# Antibody variants against a Bacteroidales fibronectin type III domain-containing protein

Target sequence: MKKDRIVLDFIKKPVAQKIEFGKGVIAKMKDNPTFATPDVILDNLETKNELLETRSIAALSGGKEATALMHQTQDEWDEMMRKMAKYVDRIADGNETIILNAGFNLAKQPSPAVRPDFSVELGEKSGSVTIRRQAVEGAKSYIWQHCMGEIPSAHDADWATAQVTSKASVDLTGLSPLTKYWFRSSAVTTAGTNSQTSPVMQVVI

Starting antibody Fv, numbered sequentially along each chain: VH: QVQLQQSGAELARPGASVKLSCKASGYTFTKFAMQWLKQRPGQGLEWIGAIVVGNGFTKFTQKFKDKATLTADKSSTTAYMQLSSLASEDSAVYYCARNTGQHNTGWYWGQGTTLTVSS VL: QAVVTQESALTTSPGETVTLTCRSSTGAITDGDNVNWVQEKPDHLFTGLIGGTSKRDPGVPARFSGSLIGDKAALIITGAQTEDEAIYFCALFDEEVWVFGGGTKLTVL

Predicted starting complex, target first:
């Protein structure tokens, strides 16, 4: 309810993409009764978007002054869009359909603690993941396994051991992009291998 | 032409409630917010709150959150403000006004409704 | 919450240019903000003048203009007339709340 659900991805877009994003937001919000009272006047956002376009064209062949004006306009555009996104988040109050109807993109939700002792996050490179689990008292090492498929295999033989670590985390690389994987982990203690986690799915990219 | 026609003067006793109306015409009622304001003699304007007719969203200045209730009837294009637990400081002229934040058009005002609260 | 500050009174003469200002306690007023100007004449006659900081409402005389000057919003009356003697309110929109200034009494002598 109080979480900002809109990602501010437009801040880092190249200027040409900002202009098109702004046109989309303006078109979706114009004359829409849901968004009757935006903090930023929609007409003024439209004017700023048009000015940014004009100044971006001038900067292509202008000197440092033309480039500085474009950057100033970009900063002003960013601030207007940030205020608009904040308004839309307040109106939507967690309703993702309302956010999309304004033309904004959804932030990825923080993963809830679905399993309090095991998580799988995408790594920074293609084919990589970072896996974390709750540490096990007395563990000498952790075994990290995966399998591919629509469901986690019921047969231990289908699970490949990807790595063994001394920490309750691992960075795995070299996985196949665009592939659904299931991950699990076991701890190795003086009592043997135990504390196997429930499988967690991740689509590797 | 935009017109906001407010209900007539009201006389009330302390502790009572009153419901003021604002009939709108000349524009698409659901595309705008209806604002409500208070002006006591010799005082400036106080913004009470607004209703966004299209989605029912309401917002109030903190002072009026427990004093005022805003509603709107889309079929009659009429906005209402109910004031509760009336006291002498509620004696004032109350205005409705229309605006929107989508366009850079300004405010259109009703003629005001005088409320007198006396014992 | 913002506090909006206006001059309490200004005096001008017919034909002169006068500037009324509007300042927010929360920082500079920018073109990302929404400032409206409203005129109050005797008998509680309210008329909207300027919306979206700089746009005249329909039917408002061309001598009225709105702009940004430094950190403030401004209402400029170019060639003031005796009928312009009134109280002028600035209103700033912030997070679905309108904040009104105390109003500027303009006297035209």
């Amino acid at each position: 309810m109080k979480k900002d659900r809109i990602v501010l991805d437009f801040i880092k877009k190249p200027v040409a993409q900002k202009i098109e994003f702004g046109k989309g937001v303006i078109a979706k919000m114009k004359d829409n009764p849901t968004f009757a009272t935006p903090d930023v006047i929609l007409d003024n956002l439209e004017t700023k978007n048009e000015l940014l376009e004009t100044r971006s064209i001038a900067a292509l062949s202008g000197g440092k002054e033309a480039t500085a004006l474009m950057h100033q306009t970009q900063d002003e555009w960013d601030e207007m869009m940030r205020k608009m996104a904040k308004y839309v988040d307040r109106i939507a109050d967690g309703n993702e359909t309302i956010i999309l109807n304004a033309g904004f993109n959804l932030a990825k939700q923080p993963s809830p603690a679905v399993r309090p002792d095991f998580s799988v996050e995408l790594g920074e490179k293609s084919g990589s993941v970072t896996i974390r689990r709750q540490a096990v008292e007395g563990a000498k090492s952790y075994i990290w396994q995966h399998c591919m498929g629509e469901i986690p295999s019921a047969h231990d033989a289908d699970w490949a051991t990807a790595q063994v670590t001394s920490k309750a985390s691992v960075d795995l690389t070299g996985l196949s992009p665009l592939t659904k994987y299931w991950f699990r982990s076991s701890a190795v203690t003086t009592a043997g291998t135990n504390s196997q986690t429930s499988p967690v799915m991740q689509v590797v990219i | 032409q935009v017109q906001l026609q407010q209900s007539g003067a009201e006389l009330a006793r302390p502790g009572a409630s009153v419901k003021l109306s604002c009939k709108a015409s000349g524009y698409t009622f659901t595309k705008f917010a209806m604002q409500w304001l208070k002006q006591r003699p010799g005082q400036g304007l106080e913004w009470i709150g607004a209703i966004v007719v299209g989605n029912g969203f309401t917002k109030f200045t903190q002072k009026f959150k427990d004093k005022a209730t805003l509603t709107a009837d889309k079929s009659s294009t009429t906005a209402y403000m109910q004031l509760s637990s009336l006291a002498s400081e509620d004696s004032a002229v109350y205005y409705c006004a229309r605006n929107t934040g989508q366009h850079n058009t300004g405010w259109y005002w009703g003629q005001g409704t005088t409320l007198t609260v006396s014992s | 919450q913002a506090v909006v500050t206006q001059e309490s009174a200004l005096t001008t003469s017919p034909g002169e240019t006068v500037t009324l200002t509007c300042r927010s306690s929360t920082g500079a007023i920018t073109d990302g903000d929404n400032v409206n100007w409203v005129q109050e004449k005797p008998d509680h006659l309210f008329t909207g003048l300027i919306g979206g900081t700089s746009k005249r409402d329909p039917g408002v005389p061309a001598r009225f203009s709105g702009s940004l000057i430094g950190d403030k919003a401004a209402l400029i009356i170019t060639g003031a007339q005796t009928e312009d003697e009134a109280i002028y309110f600035c209103a700033l929109f912030d997070e679905e709340v309108w904040v009104f200034g105390g109003g500027t009494k303009l006297t035209v002598l």

All structures and outcomes here are computed predictions, and none comes from an experiment.

1. The first mutant is heavy G54S + light E96V. Heavy Gly54 has no stable contact, while light Glu96, in CDR-L3, lies against target Tyr87 and forms a salt bridge with Arg90, close to the like-charged Asp39. Predicted binding is much weaker, and the model cannot place the antibody reliably. A branched, nonpolar valine may suit these charged surroundings poorly, but either change could be responsible.

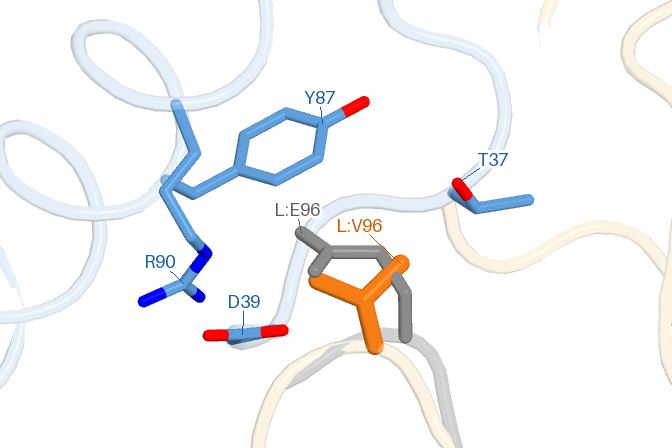
Light E96V, with the old side chain in gray, the new one in orange, and target Thr37, Asp39, Tyr87 and Arg90 in blue. In every panel, a dashed line is a polar contact in that particular model; the text goes by what most predictions agree on, which may be fewer bonds.

2. Light G32F + light E96H replaces the same glutamate and a CDR-L1 glycine whose backbone hydrogen-bonds to target Lys83. This mutant is far less likely to bind, by the model, and has no dependable pose. Either ring might crowd the interface, though there are no contacts to confirm it.

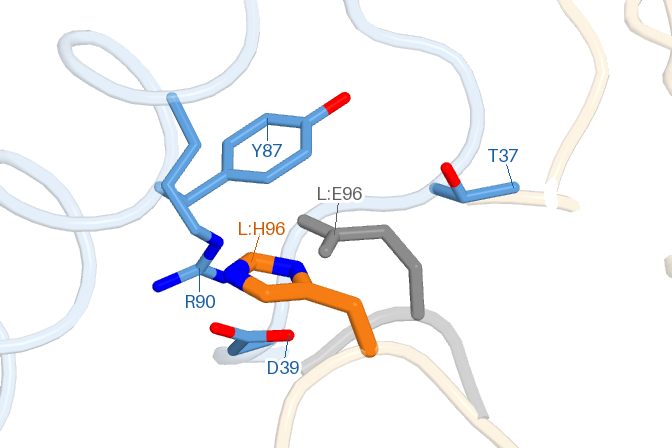
Light E96H, overlaid on the earlier pose, with target Thr37, Asp39, Tyr87 and Arg90.

3. Heavy G54S + light G52Y pairs the serine with a change in CDR-L2, where light Gly52 only grazes target Ile41 and Asn44. The pair is predicted to be harmless, and the starting design remains the current lead. Heavy Ser54 makes no lasting contact, and light Tyr52 rests on target Ile41 and hydrogen-bonds to the Pro38 backbone. The pose shifts, bringing heavy CDR-H2 to target Arg90 and Ile91 but costing heavy Gln102 and His103 some hydrogen bonds, so gains and losses may cancel. The serine's tolerance here points to light E96V as the problem in the first mutant.

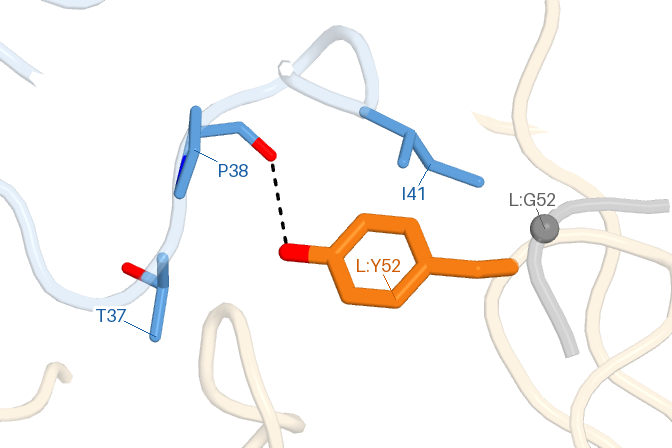
Light G52Y with target Thr37, Pro38 and Ile41.

4. In light D33K + light F93Y, the outgoing aspartate forms a salt bridge with target Lys83, and the phenylalanine sits against target Thr37 and Asp39. Predicted affinity is much lower, with no trustworthy placement. Setting lysine opposite lysine is the likely cause, although the added tyrosine hydroxyl may contribute.

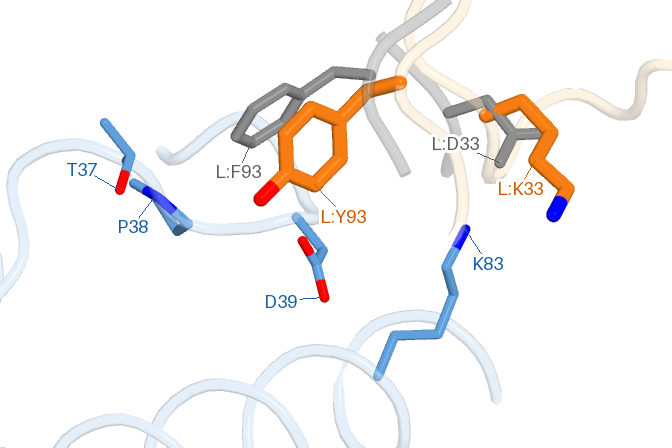
Light F93Y and light D33K, overlaid on the earlier pose, with target Thr37, Pro38, Asp39 and Lys83.

5. Next comes heavy Q102L + light D94A. Light Asp94 has no consistent contact. Heavy Gln102, in CDR-H3, hydrogen-bonds to the backbone of target Met29, Asp31, Asn32 and Phe35, lies against Ala36, Pro38 and Leu42, and pairs its own backbone with Leu42. The changes are predicted to be very harmful, and the model settles on no pose. Leucine has no amide to offer that loop's backbone, which probably explains the loss.

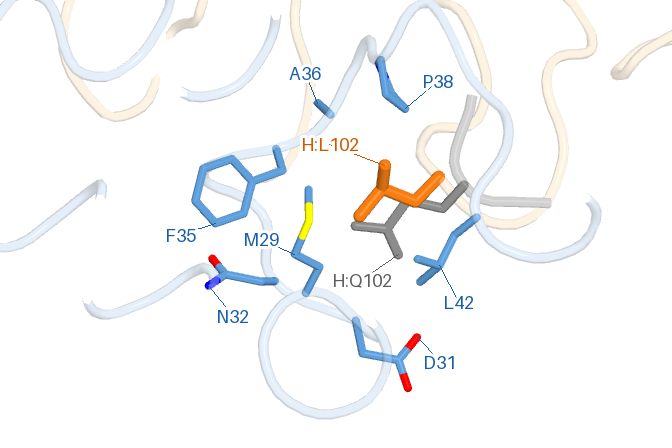
Heavy Q102L with target Met29, Asp31, Asn32, Phe35, Ala36, Pro38 and Leu42.

6. Heavy N104M + light G52R replaces the glycine near target Ile41 and an asparagine that hydrogen-bonds to target Asn44 and, through its backbone, to Asp43. The pair is predicted to weaken binding. Light Arg52 meets target Ile41 and forms a salt bridge with Asp43, but heavy Met104 makes no stable contact and heavy His103 loses Asp43. The new salt bridge seems to come at the expense of CDR-H3's hold on that residue.

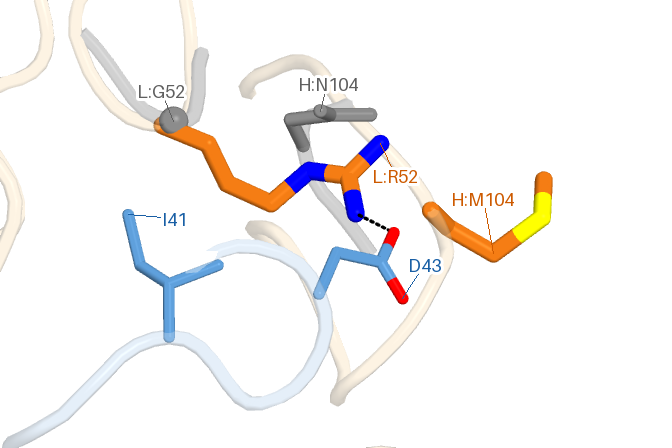
Heavy N104M and light G52R, with the earlier binder overlaid on the new pose, beside target Ile41 and Asp43.

7. Heavy F57M + heavy Q102R changes a CDR-H2 phenylalanine with no regular contact and the glutamine that binds the target loop's backbone. Predicted binding is far weaker, and the pose is uncertain. Arginine can donate hydrogen bonds, but it is longer and charged, and probably cannot reproduce the amide's fit.

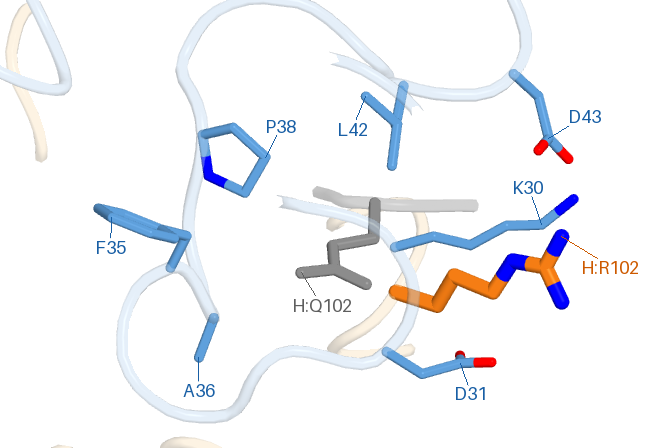
Heavy Q102R with target Lys30, Asp31, Phe35, Ala36, Pro38, Leu42 and Asp43.

8. Heavy F57L + heavy G101Q alters that phenylalanine and a CDR-H3 glycine that only brushes target Ala36, Thr37, Pro38 and Ile41. This mutant is more likely to bind, by the model, and becomes the current lead, so both changes carry forward. Heavy Leu57 reaches target Ile91. Heavy Gln101 lies along target Thr37 and Pro38, hydrogen-bonds to the Pro38 backbone, and pairs its main chain with Ala36 and Leu42, the latter taken over from heavy Gln102. Filling the space beside the loop with a hydrogen-bonding side chain plausibly helps, though the leucine may share the credit.

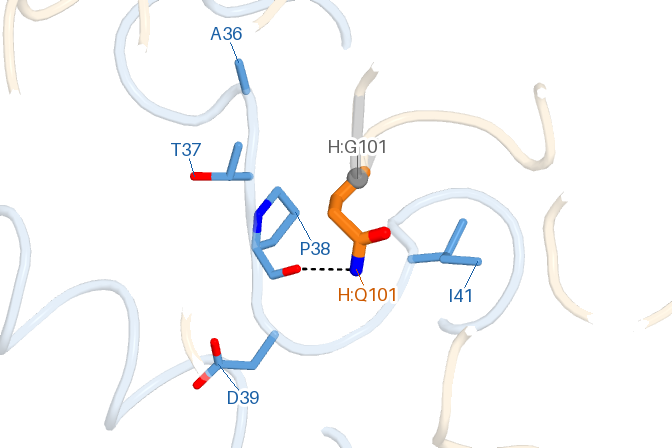
Heavy G101Q with target Ala36, Thr37, Pro38, Asp39 and Ile41.

9. Heavy G54N + heavy Q101N shortens the new glutamine on target Thr37 and Pro38 and replaces a glycine that now skims target Pro33. Predicted affinity is lower than the current lead's. Heavy Asn54 settles against target Pro33, and heavy Asn101 keeps most of the glutamine's contacts but loses the backbone bond to target Leu42. Heavy Asn55 also loses its bond to target Thr34, so a poorer seating of either loop could be the cause.

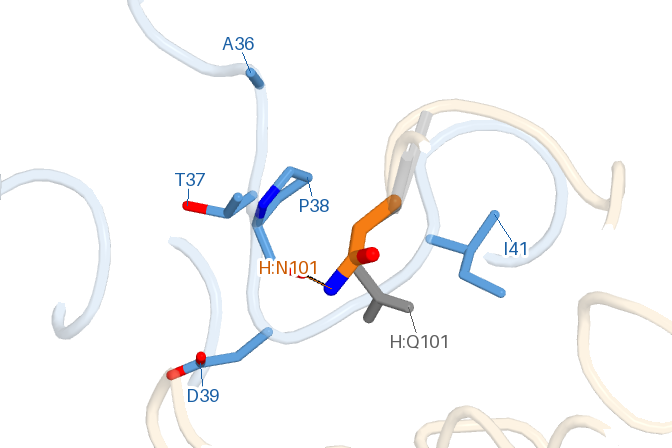
Heavy Q101N with target Ala36, Thr37, Pro38, Asp39 and Ile41.

10. In heavy L57W + heavy N104M, the leucine touches target Ile91, and the asparagine touches target Ile41 and hydrogen-bonds to Asn44. The combination is predicted to be harmful. Heavy Trp57 still meets target Ile91, while heavy Met104 contacts target Ile41 and Asp43, bonding to the latter through its backbone, but cannot bond to Asn44. CDR-H2 loses contacts with target Thr34 and Thr37, so the extra bulk may fit poorly at either site.

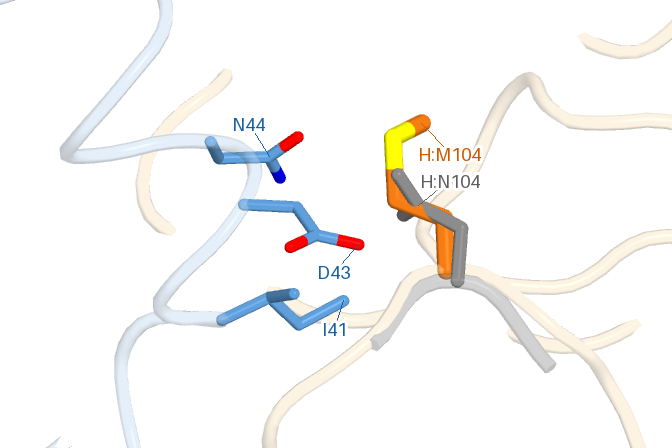
Heavy N104M with target Ile41, Asp43 and Asn44.

11. Heavy N104H + light N34L replaces two asparagines that both lean on target Ile41, the heavy one also bonding to Asn44. Predicted binding is much weaker, and no reliable complex emerges. Small polar residues may fit best around this isoleucine, but the two effects cannot be separated.

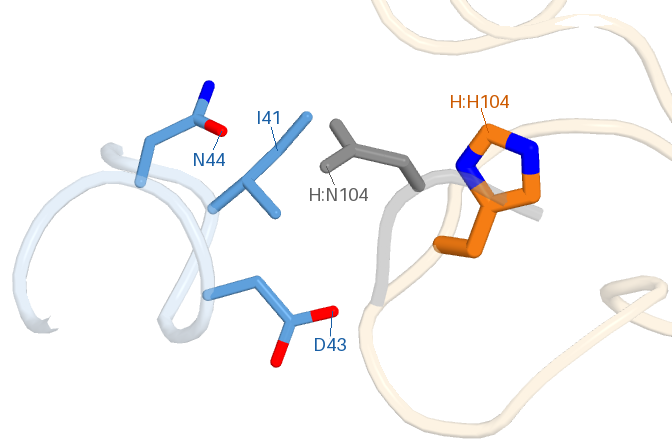
Heavy N104H, overlaid on the earlier pose, with target Ile41, Asp43 and Asn44.

12. Heavy T100Y + heavy N104F puts rings in place of the same heavy asparagine and a threonine that hydrogen-bonds to the backbone of target Ala36. The model makes this mutant less likely to bind. Heavy Tyr100 bonds to target Asp31 instead, and heavy Phe104 spreads over target Ile41, Asp43 and Asn44, while heavy Leu57 leaves target Ile91. The larger side chains may be displacing the antibody from contacts elsewhere.

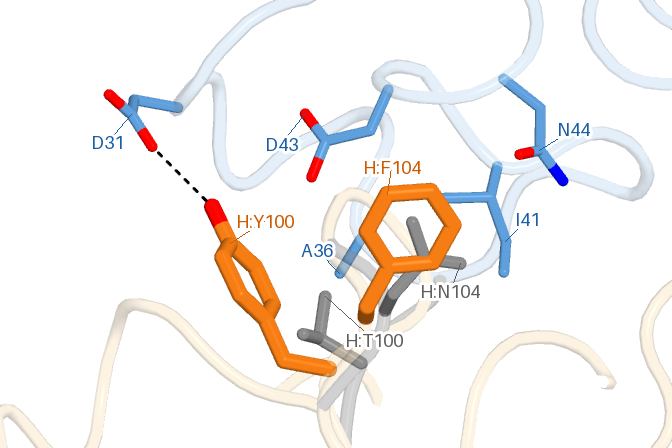
Heavy N104F and heavy T100Y with target Asp31, Ala36, Ile41, Asp43 and Asn44.

13. Heavy T100D + light E96G replaces the threonine bonded to target Ala36 and the glutamate paired with target Arg90. The changes are predicted to strengthen binding, and both carry into the new current lead. Heavy Asp100 only grazes target Ile41, and light Gly96 hardly reaches target Asp39 and Arg90. Elsewhere, heavy Gln102 gains contact with target Leu42, and light Asp31 with target Met80. The contacts do not clearly explain the gain, but the Arg90 salt bridge is evidently dispensable here. Glycine may leave room that valine and histidine did not.

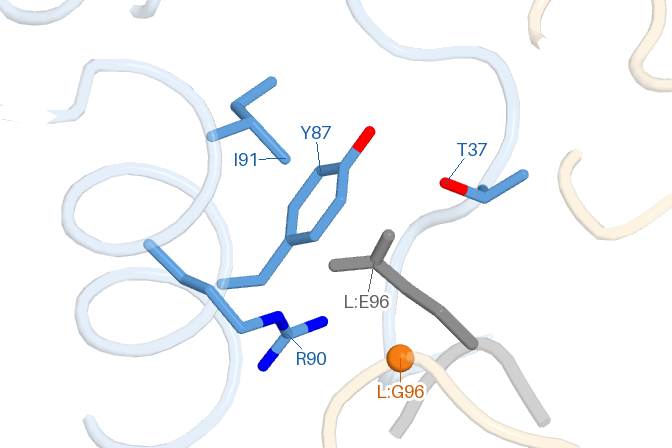
Light E96G with target Thr37, Tyr87, Arg90 and Ile91.

14. Heavy Q101V + heavy Q102D changes both glutamines. The first covers target Thr37, Pro38 and Ile41, and the second hydrogen-bonds to the backbone of target Met29, Asp31 and Phe35. Predicted affinity is far lower. Heavy Val101 scarcely reaches the target, and heavy Asp102 retains only the bond to target Asp31, whose negative charge it now faces. Shorter reach, lost amides and repulsion probably all contribute.

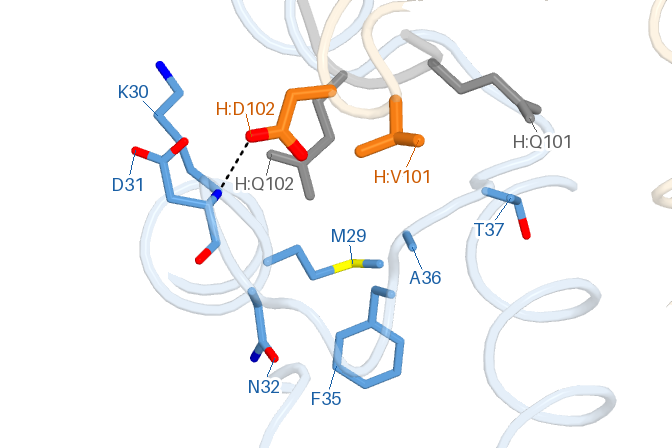
Heavy Q102D and heavy Q101V with target Met29, Lys30, Asp31, Asn32, Phe35, Ala36 and Thr37.

15. In heavy H103R + light G32I, the histidine lies against target Lys30 and hydrogen-bonds to Asp31 and Asp43, while the glycine loosely approaches target Asp39, Val40, Met80 and Lys83. Predicted binding is essentially unchanged, and the current lead stays. Heavy Arg103 forms a salt bridge with target Asp31 and still touches Asp43, and light Ile32 meets target Glu79. Light Asp31, however, loses target Lys48 and Met80, so one salt bridge appears to be traded for another.

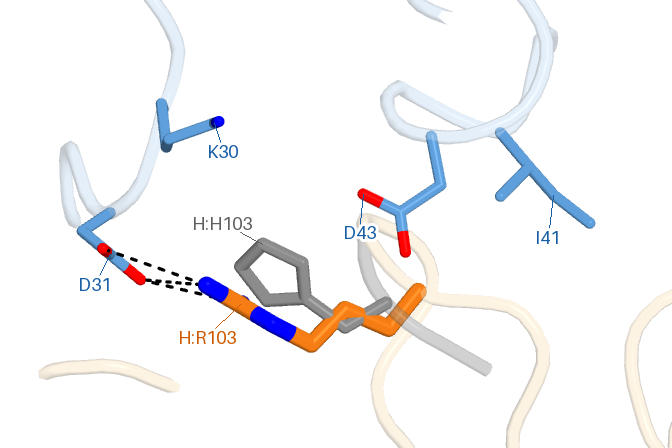
Heavy H103R with target Lys30, Asp31, Ile41 and Asp43.

The best design is mutant 13, carrying heavy F57L + heavy T100D + heavy G101Q + light E96G. Its predicted binding is much stronger than the starting antibody's, and its interface is modelled with confidence.

Final sequence: VH: QVQLQQSGAELARPGASVKLSCKASGYTFTKFAMQWLKQRPGQGLEWIGAIVVGNGLTKFTQKFKDKATLTADKSSTTAYMQLSSLASEDSAVYYCARNDQQHNTGWYWGQGTTLTVSS VL: QAVVTQESALTTSPGETVTLTCRSSTGAITDGDNVNWVQEKPDHLFTGLIGGTSKRDPGVPARFSGSLIGDKAALIITGAQTEDEAIYFCALFDEGVWVFGGGTKLTVL

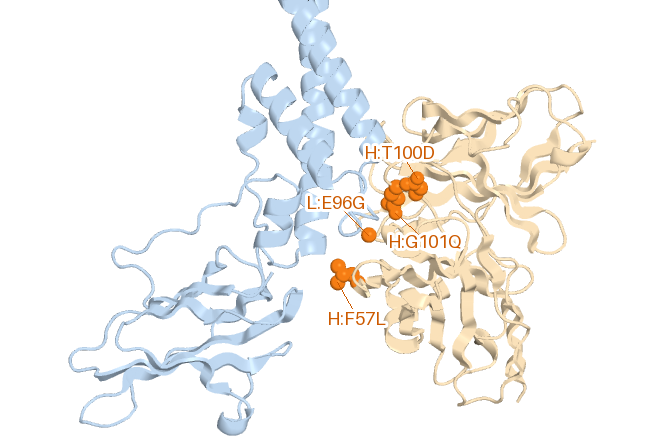
The final complex, with the target in pale blue, the binder in pale orange, and side chains that differ from the start as orange spheres.

The predictions favor a CDR-H3 that reads the target's backbone from Met29 to Asp43. Glutamine is preferred at heavy 101 and 102, where it combines reach with a neutral amide. Heavy 103 suits a hydrogen-bond donor, histidine or arginine, facing target Asp31 and Asp43. Around target Ile41, the favored designs keep asparagine at heavy 104 and light 34. On the light chain they also keep Phe93 against target Thr37 and Asp39, and acidic residues opposite lysines: light Asp31 with target Lys48, light Asp33 with target Lys83, and light Glu95 with target Lys86. Leucine at heavy 57, aspartate at heavy 100 and glycine at light 96 belong to the best design, though each was tested only with a partner.

With the same caution about paired changes, the predictions argue against replacing either glutamine, enlarging heavy 104, placing a positive charge at light 33, or putting valine or histidine at light 96. They give little reward to new peripheral contacts that loosen the hold of CDR-H3.